User: An aspartate sits on a strand at this binding site, among hydrophobic neighbors. The target is the FimD/PapC C-terminal domain-containing protein from Vitreoscilla massiliensis, and the binder is a nanobody.

Target: MAPYSGAAVKVKFETKRGYPVLISLAPEVSLPLGAEVLDENNEVVGMVGQGNQLYVRVSKVQGVLRIANAACKIVYDISDVSEQDQLIRLRGVCRNEEA

Starting design: QVQLVESGGGLVQAGGSLRLSCAASGATDRIKIMTWFRQAPGKEREFVAAVFLGLGETTYLPSVKGRFTISRDNAKNTVYLQMSSLKPEDTAVYYCGGRRRGVDQDPESVDYWGQGTQVTVSS

Predicted structure:
Amino acid sequence: MAPYSGAAVKVKFETKRGYPVLISLAPEVSLPLGAEVLDENNEVVGMVGQGNQLYVRVSKVQGVLRIANAACKIVYDISDVSEQDQLIRLRGVCRNEEA
Amino acid sequence: QVQLVESGGGLVQAGGSLRLSCAASGATDRIKIMTWFRQAPGKEREFVAAVFLGLGETTYLPSVKGRFTISRDNAKNTVYLQMSSLKPEDTAVYYCGGRRRGVDQDPESVDYWGQGTQVTVSS
């Protein structure tokens, strides 16, 4: 089974990668360049880039993100998007995280 | 196509409470985030609170957190802002905004605006 499950497993393993999202945060927020962006499961979904930009790939059309080593929590909703591969561009401000 | 109507503003003494309402009508199924903003005389419009209608997650301006509560009644397509422990600094025109997508506190992505309702807090 294992030798032939490669093709079938490849098909099952090609689950949706999620939605590519670029989140541009207001410049008043000081974010650590290269910091990891985490989802609710503490999985890394992206990172902080230059210009207060977060490039992430989220698996849910709505959820909560956190930036590692920063007091920054981001709630998002992109559920109006169709199942396209187009980059979704959002703007926002970093919300101060409460434990 | 979408209409937002604020109500519930008025004059209240410091320490008092008010509940604002934002009633949505029309093609409201595309609204995912309902947001309250306020604008005091001579100042820029300021984010106050938002509710993400799918998640139910709420966010608040830090200076109102613990005093204001945003909530919704889906049966009436209405969002409320319960304001308590009001201060003179809360005096402003309060605007309801509807958004089709976004992250919290995004002031540039409001798709639909209401007309505003005046809140005046006397000392």

How do they meet?

Model: Every structure and binding outcome here is a computational prediction rather than a measurement. Numbering is sequential along each chain, with no antibody scheme.

That aspartate, target D77, touches binder K32 and I33 in CDR1 and F52 in CDR2, and shares a backbone hydrogen bond with G102 in CDR3. Binder V103 lies against target I23, I74, Y76, L90 and G92, while target K73, D80 and R91 form salt bridges to the nanobody.

User: With that as the working design, what about E57→T and T58→L in CDR2?

Model: The calculation is indifferent, so neither edit is kept. T57 still touches target V75 but loses the salt bridge to K73, and position 58 has no steady contact either way. New contacts may compensate: binder Y60 hydrogen-bonds through its backbone to target R95, and binder K65 meets target A99.

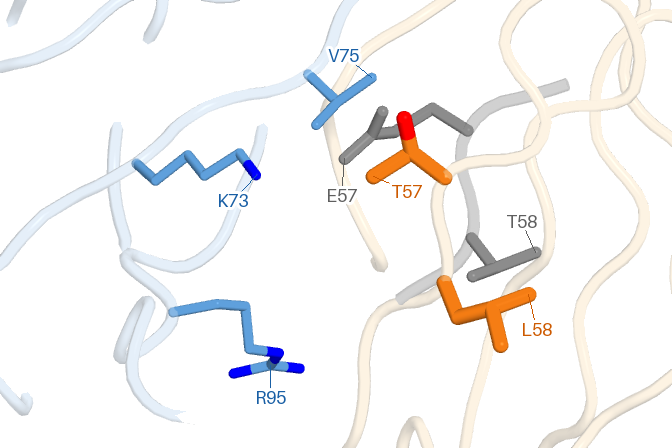
E57→T and T58→L near target K73, V75 and R95, with old side chains gray, new ones orange and target residues blue. In every panel, a dashed line is a polar contact in that particular model; the discussion ignores those that don't recur across predictions.

User: And G54→R with L55→T, also in CDR2?

Model: This mutant is strongly disfavored and cannot be placed reliably. G54 only grazes target Q62, while L55 rests against Q62 and G63. Arginine may crowd the loop, or threonine may offer too little nonpolar surface.

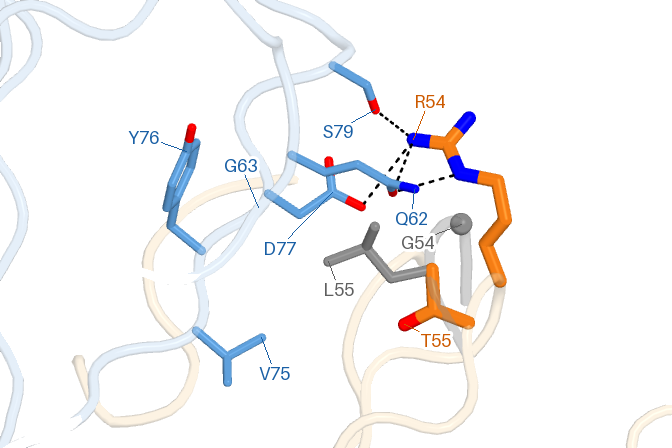
G54→R and L55→T near target Q62 and G63.

User: How do G102→N and Q105→W in CDR3 fare?

Model: The calculation strongly disfavors them, leaving the binding mode uncertain. G102 makes the backbone bond to target D77, and Q105 touches target V93. That bond may need a conformation easiest for glycine, though tryptophan's bulk could also be responsible.

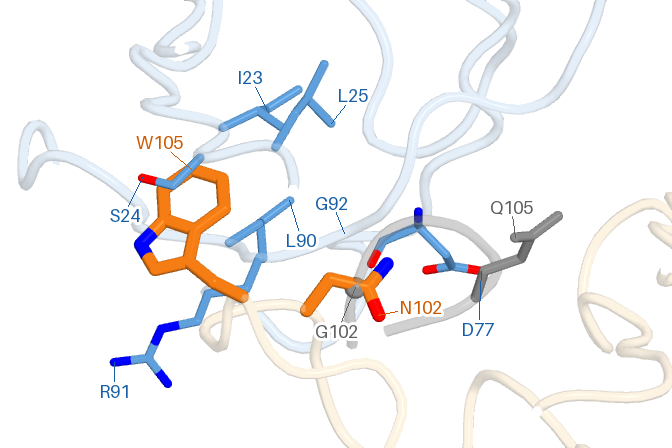
G102→N and Q105→W laid onto the earlier pose, near target D77, L90 and G92.

User: What about F52→R alone?

Model: It is strongly disfavored, and no dependable complex emerges. The phenyl ring covers target V75, Y76 and D77. A flexible, charged side chain probably cannot replace that packing, even with an aspartate nearby.

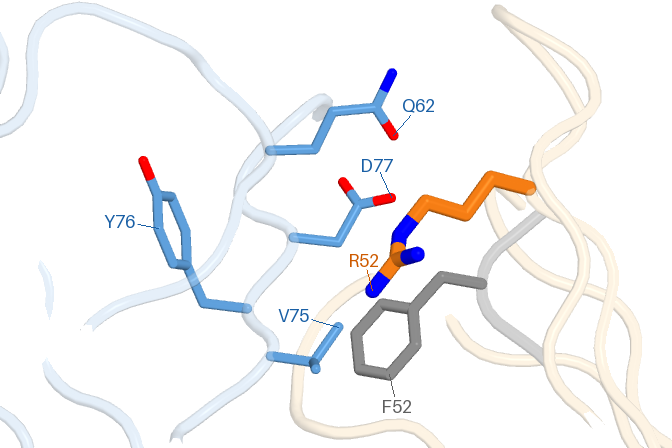
F52→R near target V75, Y76 and D77.

User: And L55→F with G102→D?

Model: This pair is also heavily disfavored, with its contacts unresolved. Phenylalanine may be too large where leucine meets target Q62 and G63. Aspartate would bring negative charge toward target D77 and might disturb the backbone bond.

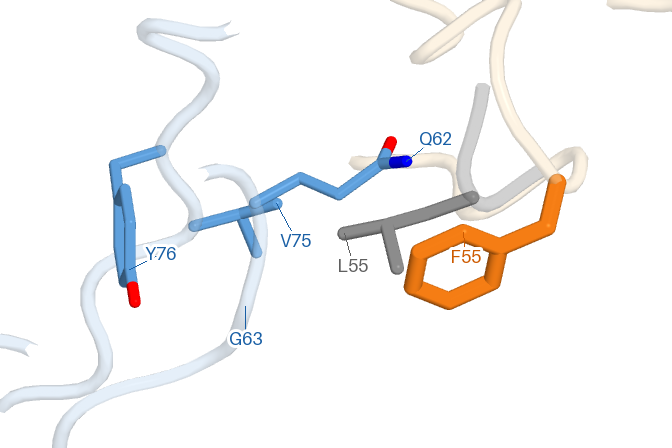
L55→F laid onto the earlier pose, near target Q62 and G63.

User: What happens with F52→N and R101→Q?

Model: The calculation disfavors this mutant and cannot settle its position. It gives up both the ring on target V75 through D77 and the CDR3 charge that pairs with target D80. Either loss could matter.

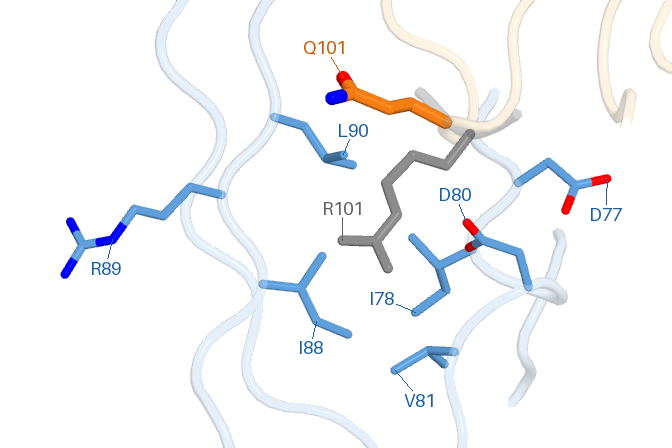
R101→Q laid onto the earlier pose, near target D80 and L90.

User: How about I33→V in CDR1?

Model: It is disfavored, and its placement is unreliable. Valine is only a methyl group smaller, so isoleucine's reach to target D77, or its support of neighboring loops, may be important.

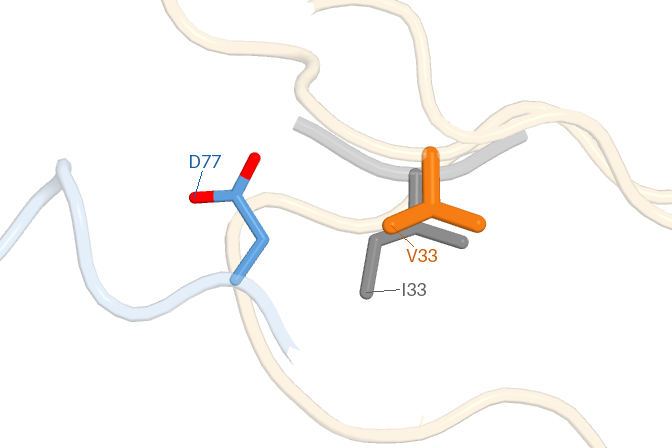
I33→V beside target D77.

User: And F52→Y with V103→F?

Model: Together they are strongly disfavored, with no trustworthy pose. Tyrosine adds a hydroxyl to the ring lying on target V75 and Y76. Phenylalanine may overfill valine's place among target I74, Y76 and L90, but neither edit is isolated.

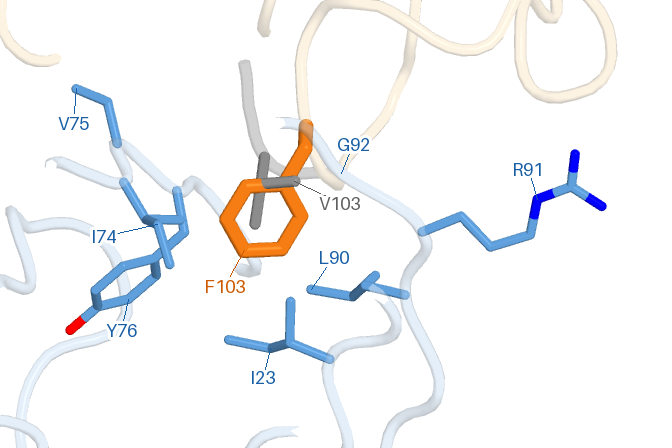
V103→F among target I23, I74, Y76 and L90.

User: What about T58→F with D104→Y?

Model: The calculation disfavors them and leaves the complex uncertain. T58 has no lasting contact, and CDR3's D104 only brushes target V75, G92 and V93, so the contacts do not explain this. The working design is still the starting sequence.

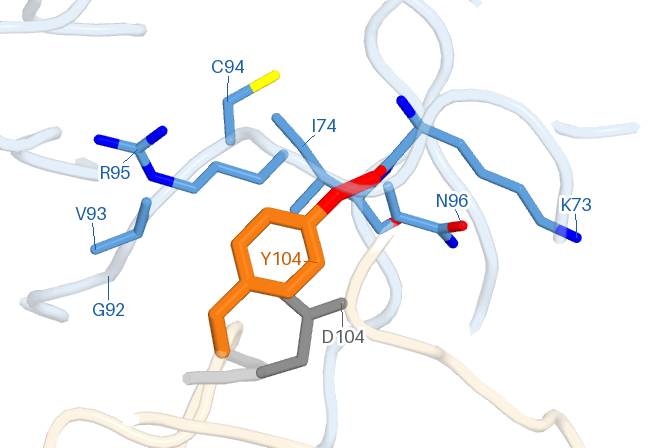
D104→Y near target G92, V93 and R95.

User: How do L55→I, R101→H, D106→Y and S109→D fare together?

Model: This mutant is favored by the calculation and becomes the working design. In CDR3, Y106 keeps the contact with target R91, extends onto G92 and hydrogen-bonds to the glycine's backbone. D109 forms a salt bridge with R91, where serine has no steady partner. I55 stays against target Q62 and G63, though without leucine's backbone bond to Q62 in this model.

H101 trades target D80 and L90 for V81, while binder R30 takes over the salt bridge to D80. Framework F47 gains target R95, while binder F52 loses target D77 and binder V103 loses target I23. Fuller engagement of R91 is a plausible reason for the gain, but no single edit can be credited.

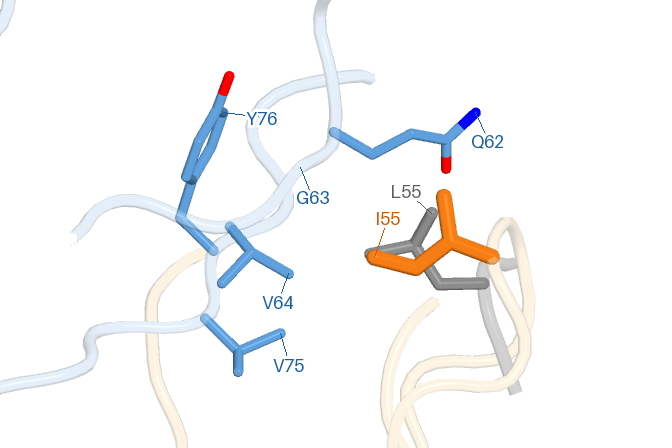
L55→I near target Q62, G63 and V64.

User: And V103→P?

Model: The calculation favors it, so proline joins the working design. It touches target I74, L90 and G92 just as valine does, while binder I33 loses target D77 and Y106 loses its hydrogen bond. The contacts do not explain the gain, but proline's ring may hold CDR3 in a suitable shape.

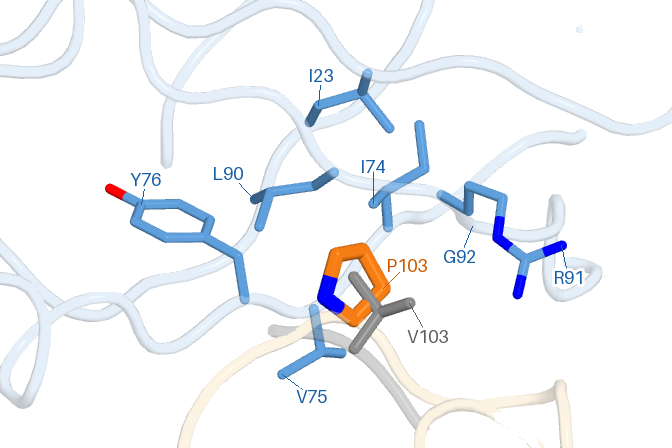
V103→P among target I74, L90 and G92.

User: What about Q105→M with D109→W?

Model: They are strongly disfavored, and no clear binding mode remains. In the working design, Q105 touches target V93 and hydrogen-bonds to R95, while D109 pairs with target R91. Largely nonpolar replacements probably suit those arginines poorly.

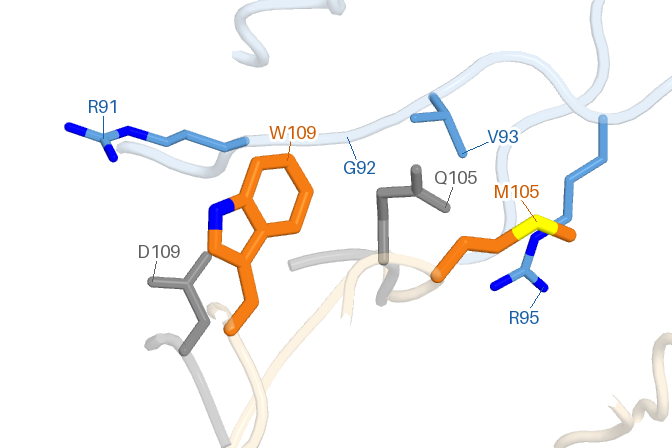
Q105→M and D109→W near target R91, V93 and R95.

User: What if I55→L and P103→V restore those starting residues?

Model: The calculation strongly disfavors this mutant. Its contacts hardly explain why: here both residues at 55 touch target Q62 and G63 and make the backbone bond, and valine even adds target Y76. The result fits a conformational benefit from proline, though position 55 may contribute.

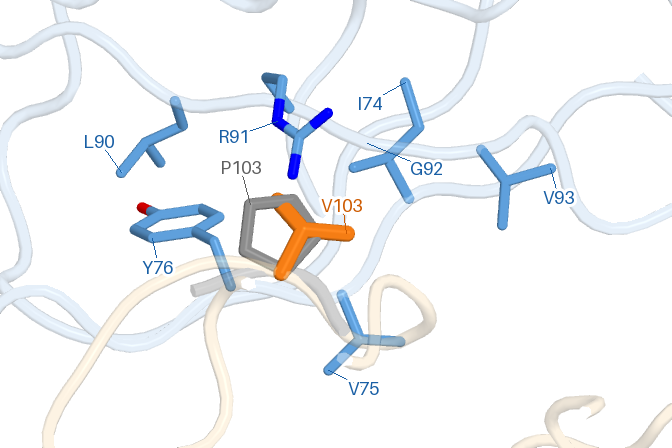
P103→V among target I74, Y76, L90 and G92.

User: And I55→A, E57→P, R100→Y and D109→N?

Model: The set is heavily disfavored and cannot be positioned with confidence. Binder E57, R100 and D109 form salt bridges with target K73, D80 and R91 respectively, and the replacements are all uncharged. Alanine also offers less packing, and proline may distort CDR2, so the cause could be shared.

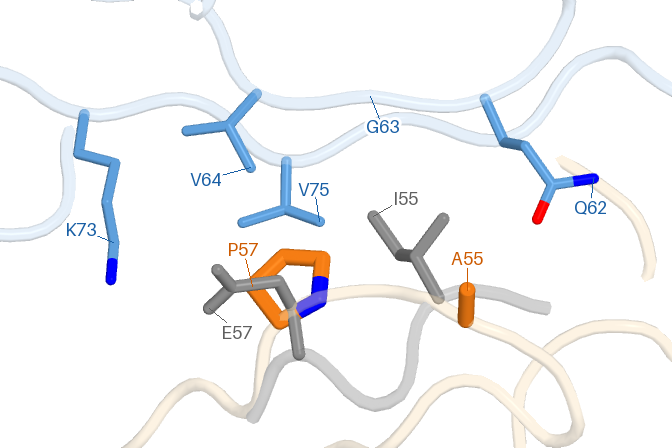
E57→P and I55→A laid onto the earlier pose, near target Q62, K73 and V75.

User: What does E108→D in CDR3 do?

Model: It is neither favored nor disfavored, and the working design stays. The shorter acid gives up the salt bridge and only skims target R91, perhaps tolerably because binder D109 already pairs with that arginine.

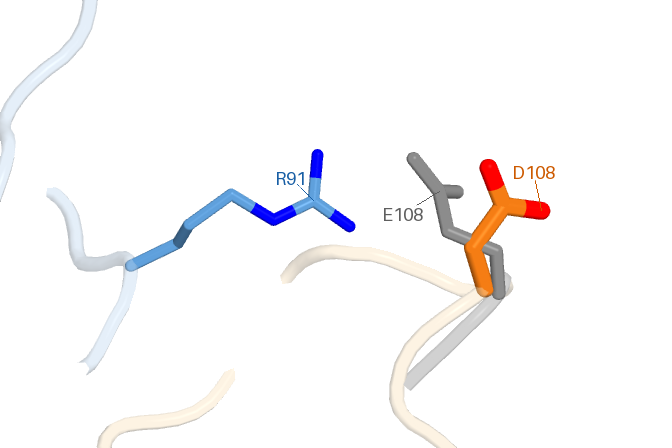
E108→D beside target R91.

User: And H101→R together with E108→D?

Model: The calculation favors this pair, and both edits are carried forward. Where histidine touches target V81, arginine lies against D80 and L90 and forms salt bridges with D80 and D85. Binder R30 and K32 let go of D80, and framework K65 gains a hydrogen bond to the backbone of target N96. D108 again only skims R91. Since that edit alone is neutral, arginine probably supplies the gain.

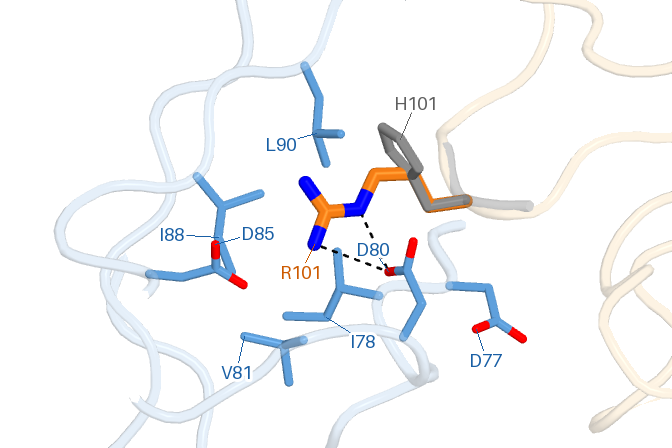
H101→R near target D80, V81, D85 and L90.

User: What about I55→L, R101→G, D104→N and Y106→D?

Model: This mutant is strongly disfavored, with no reliable arrangement on the target. It removes the charges that pair R101 with target D80 and D85, and D104 with target R95. It also strips the ring from target R91 and G92 and reshapes the side chain beside Q62. These effects cannot be separated.

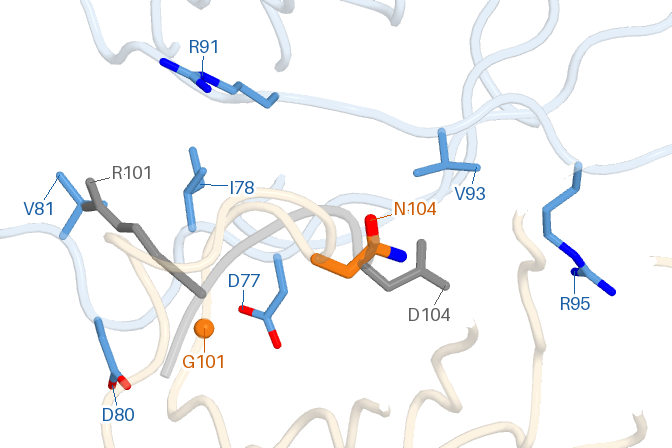
R101→G and D104→N near target D80, V93 and R95.

User: Which design comes out best overall?

Model: The working design, which the calculation strongly favors over the start and models with a confident interface. It carries L55→I, V103→P, D106→Y, E108→D and S109→D, with R101 restored.

Final design: QVQLVESGGGLVQAGGSLRLSCAASGATDRIKIMTWFRQAPGKEREFVAAVFLGIGETTYLPSVKGRFTISRDNAKNTVYLQMSSLKPEDTAVYYCGGRRRGPDQYPDDVDYWGQGTQVTVSS

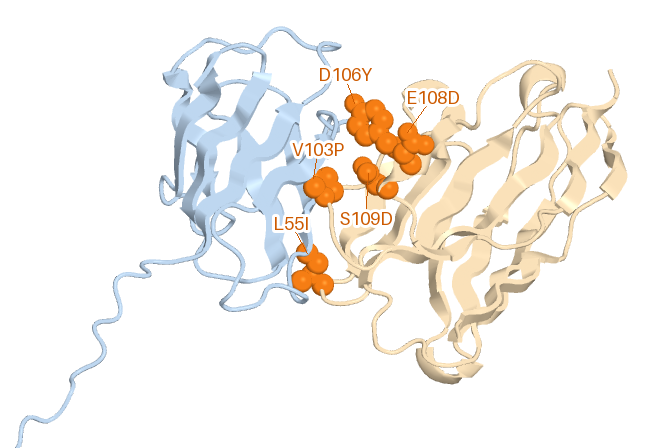
The final complex, with the target pale blue, the binder pale orange and side chains that differ from the start as orange spheres.

User: So what does this target want from a binder?

Model: The predictions favor close packing along target I74 through D77. That means phenylalanine at binder position 52, isoleucine at 55 beside target Q62 and G63, glycine at 102 for the backbone bond, and compact proline at 103 against target I74 and L90. They also prefer isoleucine to valine at 33.

Around that core they favor complementary charges: binder R101 for target D80 and D85, binder D104 and polar Q105 for target R95, and binder D109 with aromatic Y106 for target R91. The salt bridges from binder positions 57 and 108 appear dispensable.

The predictions argue against arginine at 52, bulky residues at 102 or 103, and hydrophobic replacements at 105 and 109, although most of these preferences are inferred from combined edits.